A binder to this HTH arsR-type domain-containing protein, from the Terrabacteria group, faced a chemically mixed surface. The site was almost entirely helical, with aromatic and aliphatic side chains lying among acidic and basic ones. The problem was to cover the nonpolar groups while leaving the neighbouring charges either solvated or paired.

The target sequence was: MLNDNLFEVLAEPNRRTILDYLRVKECTVGEMVDLMQLSQPGVSKHLRILREAGLVSLRKEAQRHVYSLNAKPLEEIHDWLMPYRQFWTNKLDHLERLLDEDETP

The starting design, an 86-residue minibinder, was: PDWPLLIEALAELEGHDPDAGRLRFMVESDVRQKAARAAGLGDEDDDDLTPEQRGTRIGSFLMDFREPFLEPDMQRVVEKYRRRRQ

Folding the sequences together gives this model.
Amino acid sequence: MLNDNLFEVLAEPNRRTILDYLRVKECTVGEMVDLMQLSQPGVSKHLRILREAGLVSLRKEAQRHVYSLNAKPLEEIHDWLMPYRQFWTNKLDHLERLLDEDETP
Amino acid sequence: PDWPLLIEALAELEGHDPDAGRLRFMVESDVRQKAARAAGLGDEDDDDLTPEQRGTRIGSFLMDFREPFLEPDMQRVVEKYRRRRQ
Repeated sequence: MLNDNLFEVLAEPNRRTILDYLRVKECTVGEMVDLMQLSQPGVSKHLRILREAGLVSLRKEAQRHVYSLNAKPLEEIHDWLMPYRQFWTNKLDHLERLLDEDETP
Repeated sequence: PDWPLLIEALAELEGHDPDAGRLRFMVESDVRQKAARAAGLGDEDDDDLTPEQRGTRIGSFLMDFREPFLEPDMQRVVEKYRRRRQ
């Protein structure tokens, strides 16, 4: 069952941007601040919210705190959305066929 | 895709299939929310949002997430409608 909190966390655009960067490469807070147009406290708050939602993981490497993407909750969203994608695809195919049948010579 | 032309096509098809009307409403809502975001509306901190504003932000996210899946199909409908009108 999808967690309602997960959608609220993902609805914020800056948190989605953070996840997009982490999909490419794991980052520290400092590296994320350099990539974004946000303050360090703002980035740290987003990373905390993402970590509490299970979307990122924190690993300590010596004196560095490295954040990485945890894709499992995103896979759950994907699985939930796939039936709706097929539903709308089928509807659009039907509407497309109606345009074919109602052609004027 | 050409959003105004898609909306027009769906409006015409609504008489044949009520689901065209439901899809038209969804598309119109998407266009309005994208315009509001482009204007900088709703750029507020998490802590300052009302429950209604939170729901709107969630709805906007869900639209953005599904649109790439449907865009090729929407484009095919638009192209066929355009050809019929010519």

Each variant was made from the running best and compared with it. All structures and binding effects were model predictions, and experiments might show otherwise.

## Variant 1: F69D

In the binder's third helix, F69 rested against target R85. Following F69D, the target was predicted to be bound less well than by the running best, and the replacement was dropped. No reliable structure emerged. Although aspartate could in principle pair with arginine, the result suggested that a broad ring lying against R85 was worth more than an opposite charge.

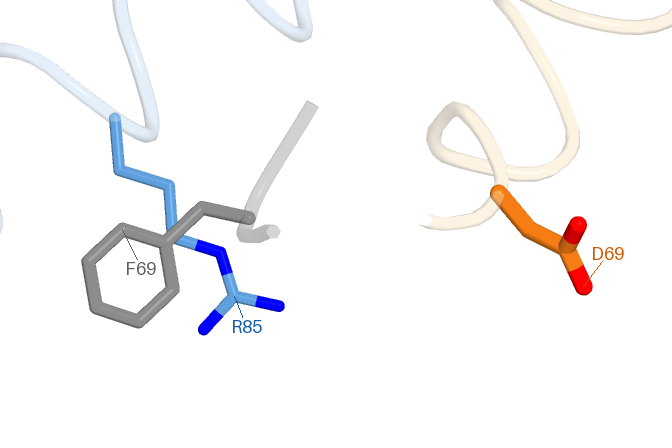
F69D laid onto the earlier design's pose near target R85, with the old side chain gray, the new one orange and the target residue blue. These views use one predicted model apiece and draw its polar contacts as dashes; the text follows the consensus of the predictions, so the two can differ.

## Variant 2: R57L and R84K

Binder R57 touched target A11 and E12, close to the like charge of R15, while binder R84 touched L99 and formed a salt bridge with D102. The R57L/R84K variant showed inferior computed binding and was set aside. Its geometry was uncertain, but any relief of repulsion at position 57 apparently failed to repay the loss of the two arginines.

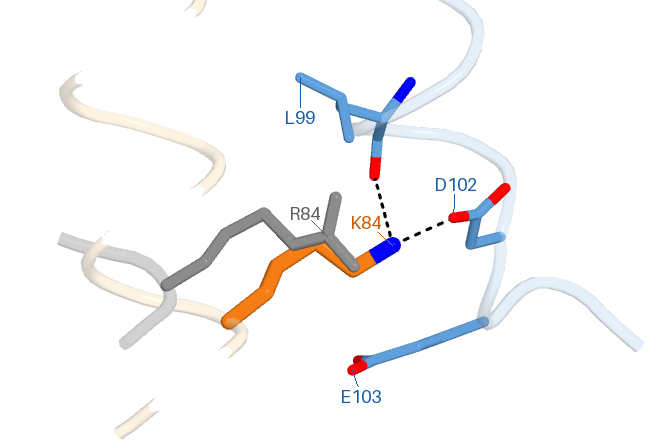
R84K beside target L99, D102 and E103.

## Variant 3: D17Q, D47W and R84M

These replacements altered three polar links: binder D17 hydrogen-bonded to target H94, and binder D47 and R84 paired with target K45 and D102, respectively. The variant likely lost on binding and was not kept. Its contacts could not be assigned, though removing the charges behind two salt bridges was a plausible cost.

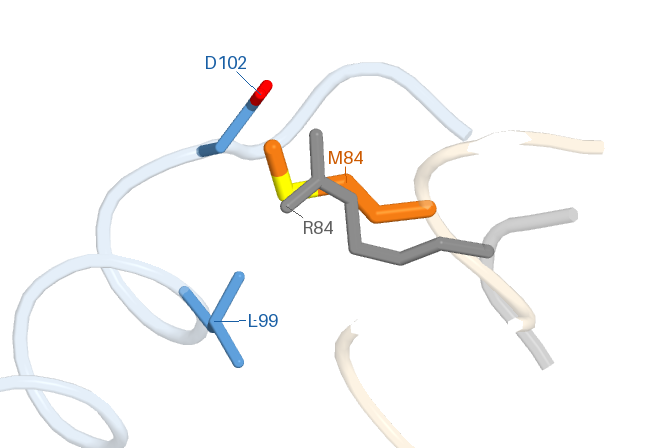
R84M beside target L99 and D102.

## Variant 4: R57K, F65A and L70E

Along the third helix, binder R57 met target A11 and E12, F65 met L81, and L70 met W88 and L92. After R57K, F65A and L70E, weaker binding was predicted, so the running best stood. No dependable pose was obtained. Truncating a ring and placing a carboxylate against nonpolar residues could each have been responsible.

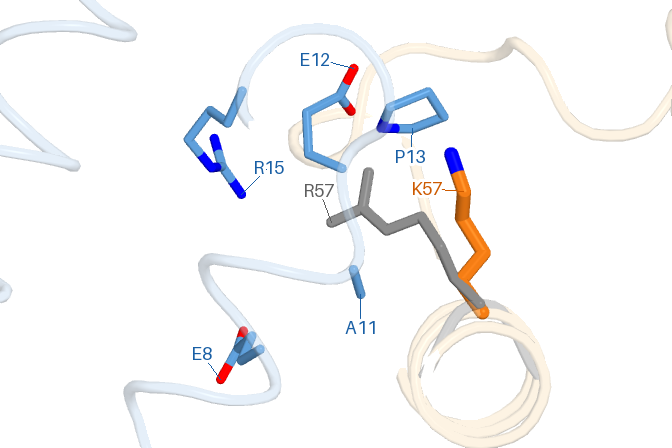
R57K among target E8, A11, E12, P13 and R15.

## Variant 5: L10Y and D47E

Binder L10, in the first helix, only grazed target L95, and loop residue D47 paired with target K45. Set against the running best, the L10Y/D47E variant was computed to be inferior and was discarded. Its placement was unresolved. Since glutamate preserved the charge, the bulkier tyrosine was the more natural suspect, although it was never tested alone.

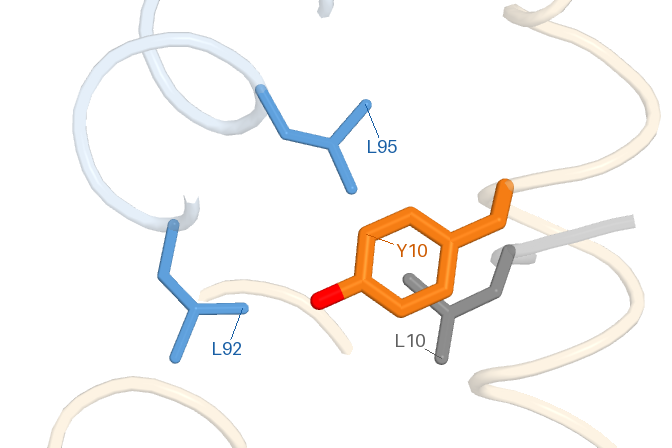
L10Y near target L92 and L95.

## Variant 6: H16Y and D73H

In the first helix, binder H16 made marginal contact with target L98. In the third, D73 hydrogen-bonded to target T89 and touched L92, near the like charge of D93. Together, H16Y and D73H likely lost on binding and were not retained. Without a trustworthy structure, poor accommodation of the larger side chains remained a conjecture.

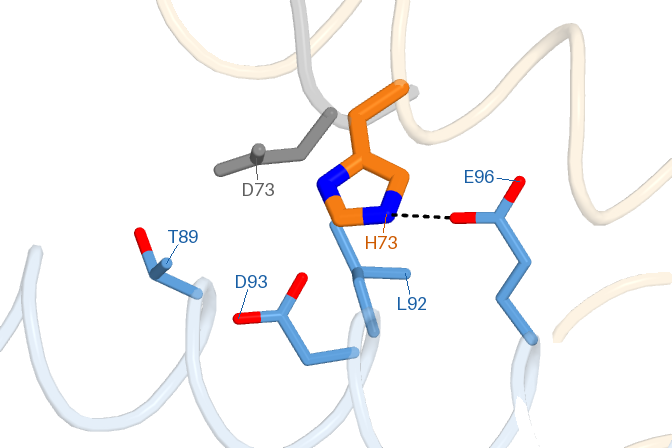
D73H among target T89, L92, D93 and E96.

## Variant 7: K80M

Binder K80, late in the third helix, lay against target L99 and formed salt bridges with E96 and D100. Following K80M, the target was expected to be bound about as well as before, and lysine stayed. The new contacts were uncertain. The bridges may have contributed little net energy, as is common for exposed ion pairs, or methionine packing may have compensated.

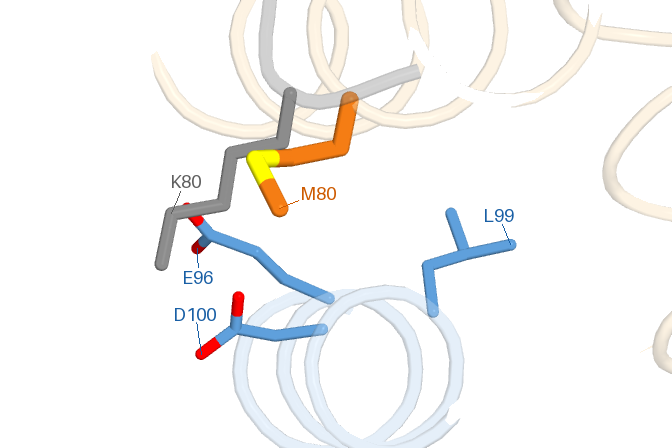
K80M beside target E96, L99 and D100.

## Variant 8: I58M and D73A

Binder I58, early in the third helix, contacted target F7 and E8, while D73 sat by target T89, L92 and D93. The I58M/D73A variant showed superior predicted binding and became the running best.

M58 kept both contacts and also reached target A11. A73 retained only L92, giving up the hydrogen bond but removing a charge next to D93. Elsewhere, binder R37 and R57 gained contact with target P13 and binder D64 paired with R16, whereas binder L23 and L62 lost W88 and F7, respectively. Methionine's flexible reach, reduced repulsion or both could have produced the gain.

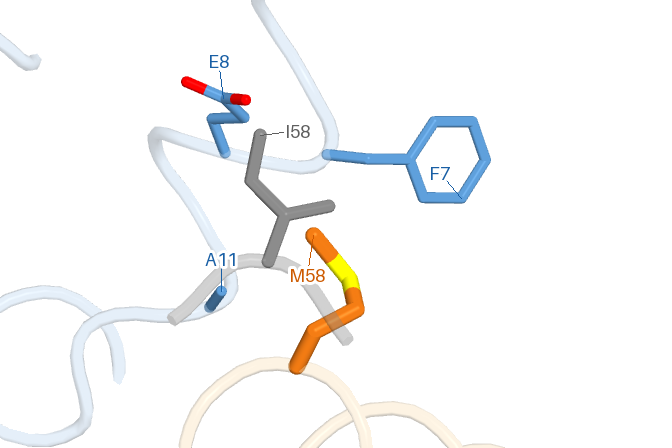
I58M beside target F7, E8 and A11.

## Variant 9: R57Y, L70Q and R76K

Binder R57 now touched target A11, E12 and P13, L70 covered W88, T89 and L92, and R76 paired with D93 and E96. The combination of R57Y, L70Q and R76K likely lost heavily on binding and was abandoned. No pose could be trusted. A polar amide on the nonpolar patch was one possible cause, as was lysine's lesser ability to span two carboxylates.

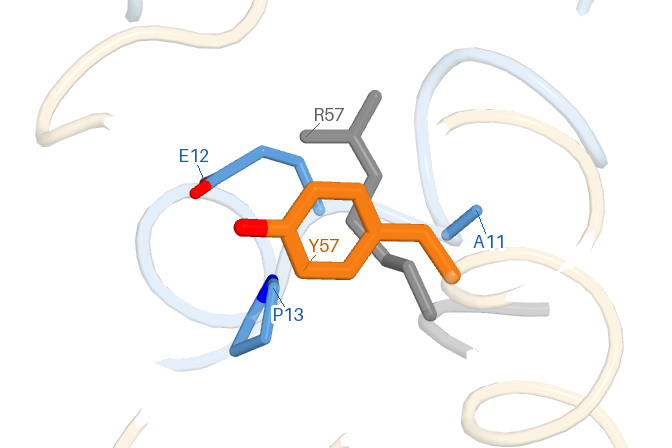
R57Y beside target A11, E12 and P13.

## Variant 10: M58F

Binder M58 lay across target F7, E8 and A11. Following M58F alone, the target was predicted to be bound far more weakly, and methionine was retained. Although the structure was unresolved, the result implied that hydrophobicity was insufficient here: a rigid ring probably could not fit where a slender, flexible chain did.

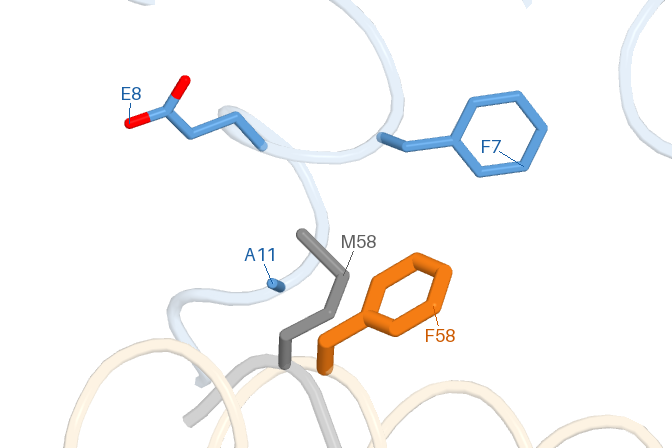
M58F beside target F7, E8 and A11.

## Variant 11: Q33Y, R37W and R57G

In the binder's second helix, Q33 brushed target P13, and R37 touched P13 and hydrogen-bonded to N14. Binder R57 spanned target A11 to P13. Modelled binding of the Q33Y/R37W/R57G variant was inferior, and it was not adopted.

Both new rings rested on P13, with W37 also reaching target E12, but G57 scarcely met A11. The hydrogen bond from position 37 disappeared, although the backbone of binder G42 made another to N14. The aromatic contacts seemingly did not make up for the arginines, and glycine may also have loosened the helix.

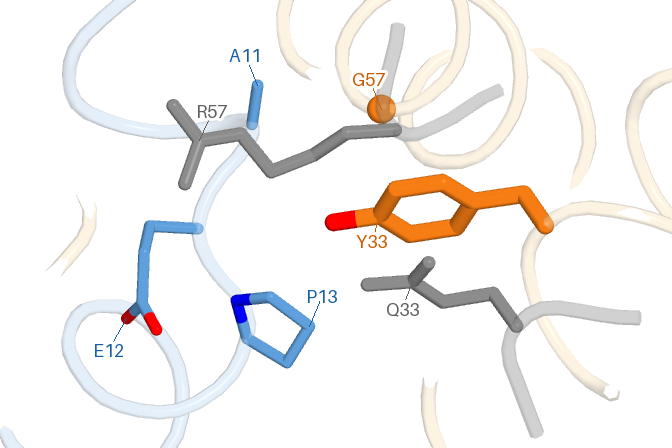
R57G and Q33Y near target A11, E12 and P13.

## Variant 12: R37K, M74I and R84W

Binder R37 engaged target P13 and N14, M74 touched L92, and R84 engaged L99 and D102. With R37K, M74I and R84W, the design likely lost by a wide margin on binding and went no further. No reliable geometry was available to distinguish the loss of arginine's polar contacts from crowding by isoleucine or tryptophan.

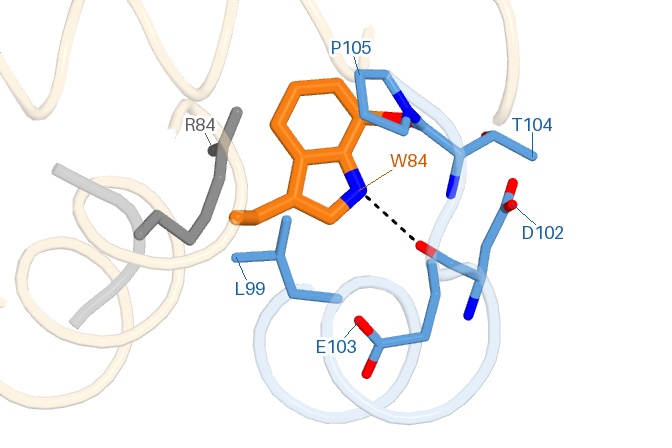
R84W near target L99, D102, E103, T104 and P105.

## Variant 13: L23Y

Binder L23, in the second helix, contacted target L92. Following L23Y, poorer binding was predicted, and leucine stayed. Tyrosine nevertheless touched target W88, K91 and L92 and hydrogen-bonded to the W88 backbone. Meanwhile, binder D17 lost its salt bridge to K91, and binder R37 and F65 lost contact with P13 and W88, respectively. The larger ring appeared to gain its local contacts at the expense of others.

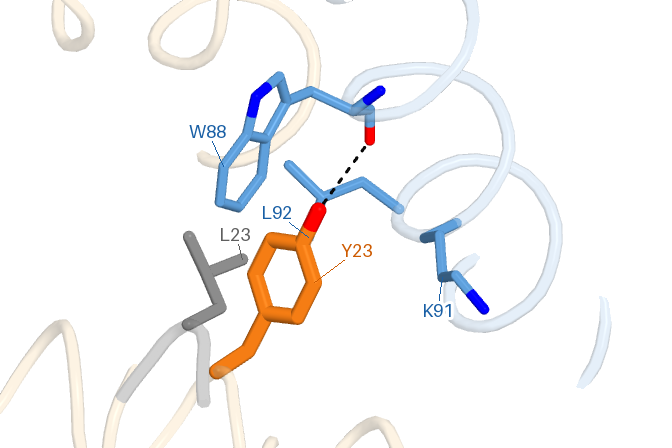
L23Y near target W88, K91 and L92, with the old binder laid onto the new pose.

## Variant 14: D30N, D47E and V77I

Binder D30, in the second helix, had no persistent target contact, D47 paired with target K45, and V77, in the third helix, touched E96. The D30N/D47E/V77I variant was computed to bind better and became the running best.

I77 reached target L92 and L99 as well as E96, while N30 still lacked a steady partner and E47 only skimmed K45. A few contacts lapsed elsewhere, including that of binder M74 with L92. Added nonpolar packing was the most visible explanation, but removing the charge at position 30 or lengthening residue 47 could also have mattered.

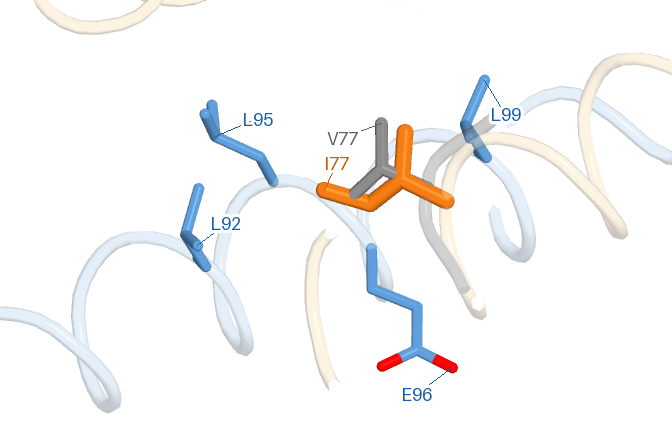
V77I among target L92, L95, E96 and L99.

## Variant 15: M58H, D64E and L70Q

Binder M58 covered target F7, E8 and A11, D64 paired with R16, and L70 covered W88, T89 and L92. Against the running best, M58H, D64E and L70Q likely lost badly on binding and were rejected. The pose was uncertain, but making two nonpolar contacts polar seemed a likelier cause than lengthening the acid.

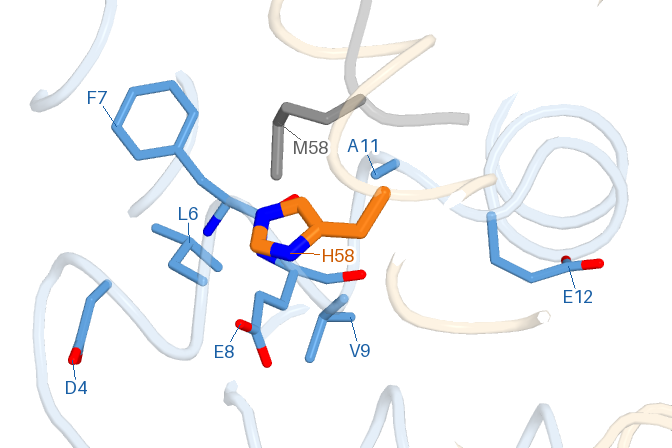
M58H laid onto the earlier design's pose, near target residues including F7, E8 and A11.

## Variant 16: M58I, F65L and R84H

Binder M58 again lay on target F7, E8 and A11, with F65 on L81 and W88 and R84 on L99. Following M58I, F65L and R84H, the target was expected to be bound less well, leaving the running best unchanged. I58 only grazed E8 and A11, and L65 kept L81 but lost W88. H84 held L99 and added a hydrogen bond to its backbone, which apparently did not offset the thinner packing.

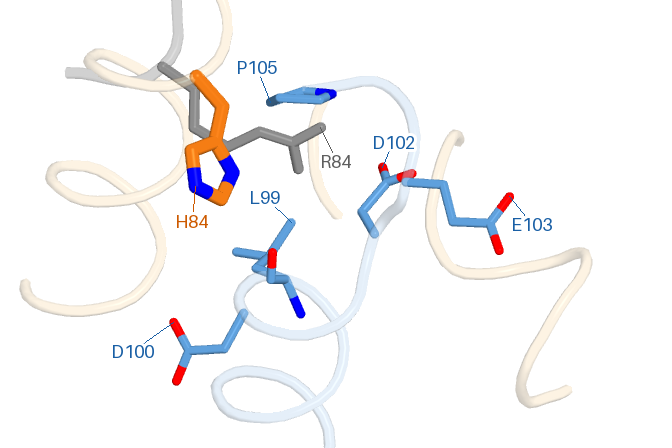
R84H near target L99, D100, D102, E103 and P105.

## Variant 17: R66F

Binder R66, midway along the third helix, touched target W88. The R66F variant proved superior in predicted binding and became the running best. Phenylalanine contacted target L81, Y84, R85 and W88. Binder M26 also reached W88 and D17 exchanged its H94 hydrogen bond for a K91 salt bridge, while M58 lost E8 and A11. The gain belonged to this single replacement, probably because a neutral ring suited the largely nonpolar patch better than a charged chain.

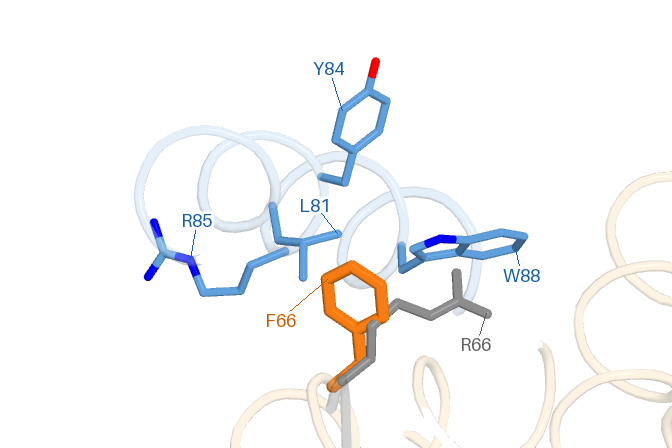
R66F among target L81, Y84, R85 and W88.

## Variant 18: I77V

Binder I77 contacted target L92, E96 and L99. The reversion I77V likely tied on binding, and isoleucine was kept. Valine touched only E96, so the extra leucine contacts appeared to be worth little in this background. That weakened the case for crediting variant 14 to V77I alone.

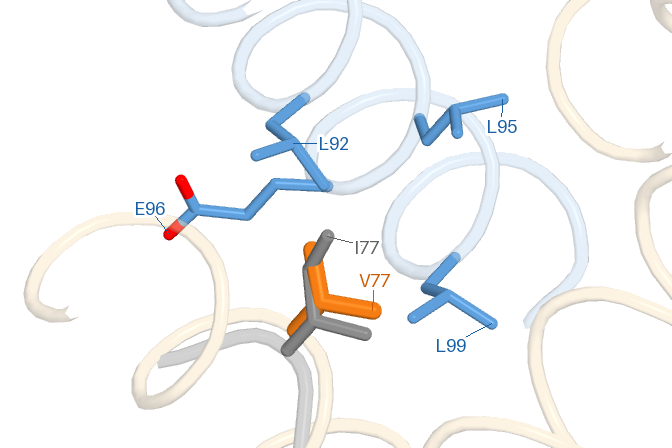
I77V among target L92, L95, E96 and L99.

## The resulting interface

The overall best design was variant 17, which carried D30N, D47E, I58M, R66F, D73A and V77I. It was predicted to bind far better than the start, with a confidently modelled interface.

Its sequence was: PDWPLLIEALAELEGHDPDAGRLRFMVESNVRQKAARAAGLGDEDDEDLTPEQRGTRMGSFLMDFFEPFLEPAMQRIVEKYRRRRQ

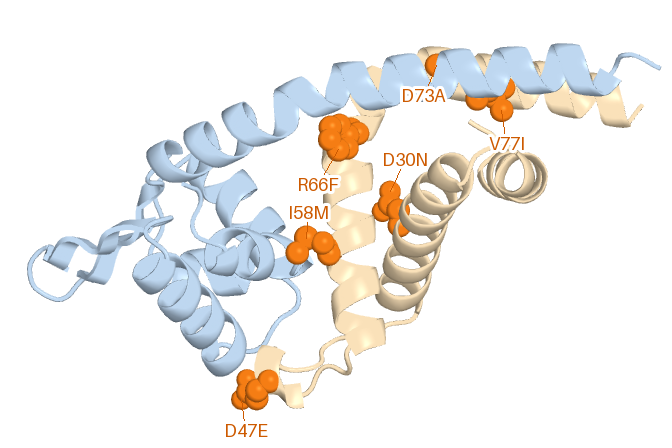
The whole final complex, with the target pale blue, the binder pale orange and the side chains that differ from the start as orange spheres.

The predictions favored a long nonpolar face on the binder's third helix. M58 and F61 covered the region around target F7, and F65, F66 and F69 covered the stretch from target H78 to W88. Binder L70, A73, M74 and I77 converged on target L92, joined by L23 from the second helix. Single replacements supported phenylalanine at 66 and 69, flexible methionine over phenylalanine at 58, and leucine over tyrosine at 23. Position 77 accepted valine or isoleucine. Support for F65, L70 and a small neutral residue at 73 came only from combined replacements, and F61 was never varied.

Around this face, the favored design matched the target's charges. Binder acids at 17, 19, 45 to 47 and 64 met target K91, K45, R15 and R16, while binder R76 and K80 met the acidic group of D93, E96 and D100, although methionine served about equally at 80. Every variant that replaced binder R37, R57 or R84 fared worse, always in company with other changes. On the whole, the predictions favored keeping those arginines, avoiding polar groups at 69 and probably 70, and placing aromatic rings against the target's L81 to W88 patch while keeping them out of binder positions 23 and 58.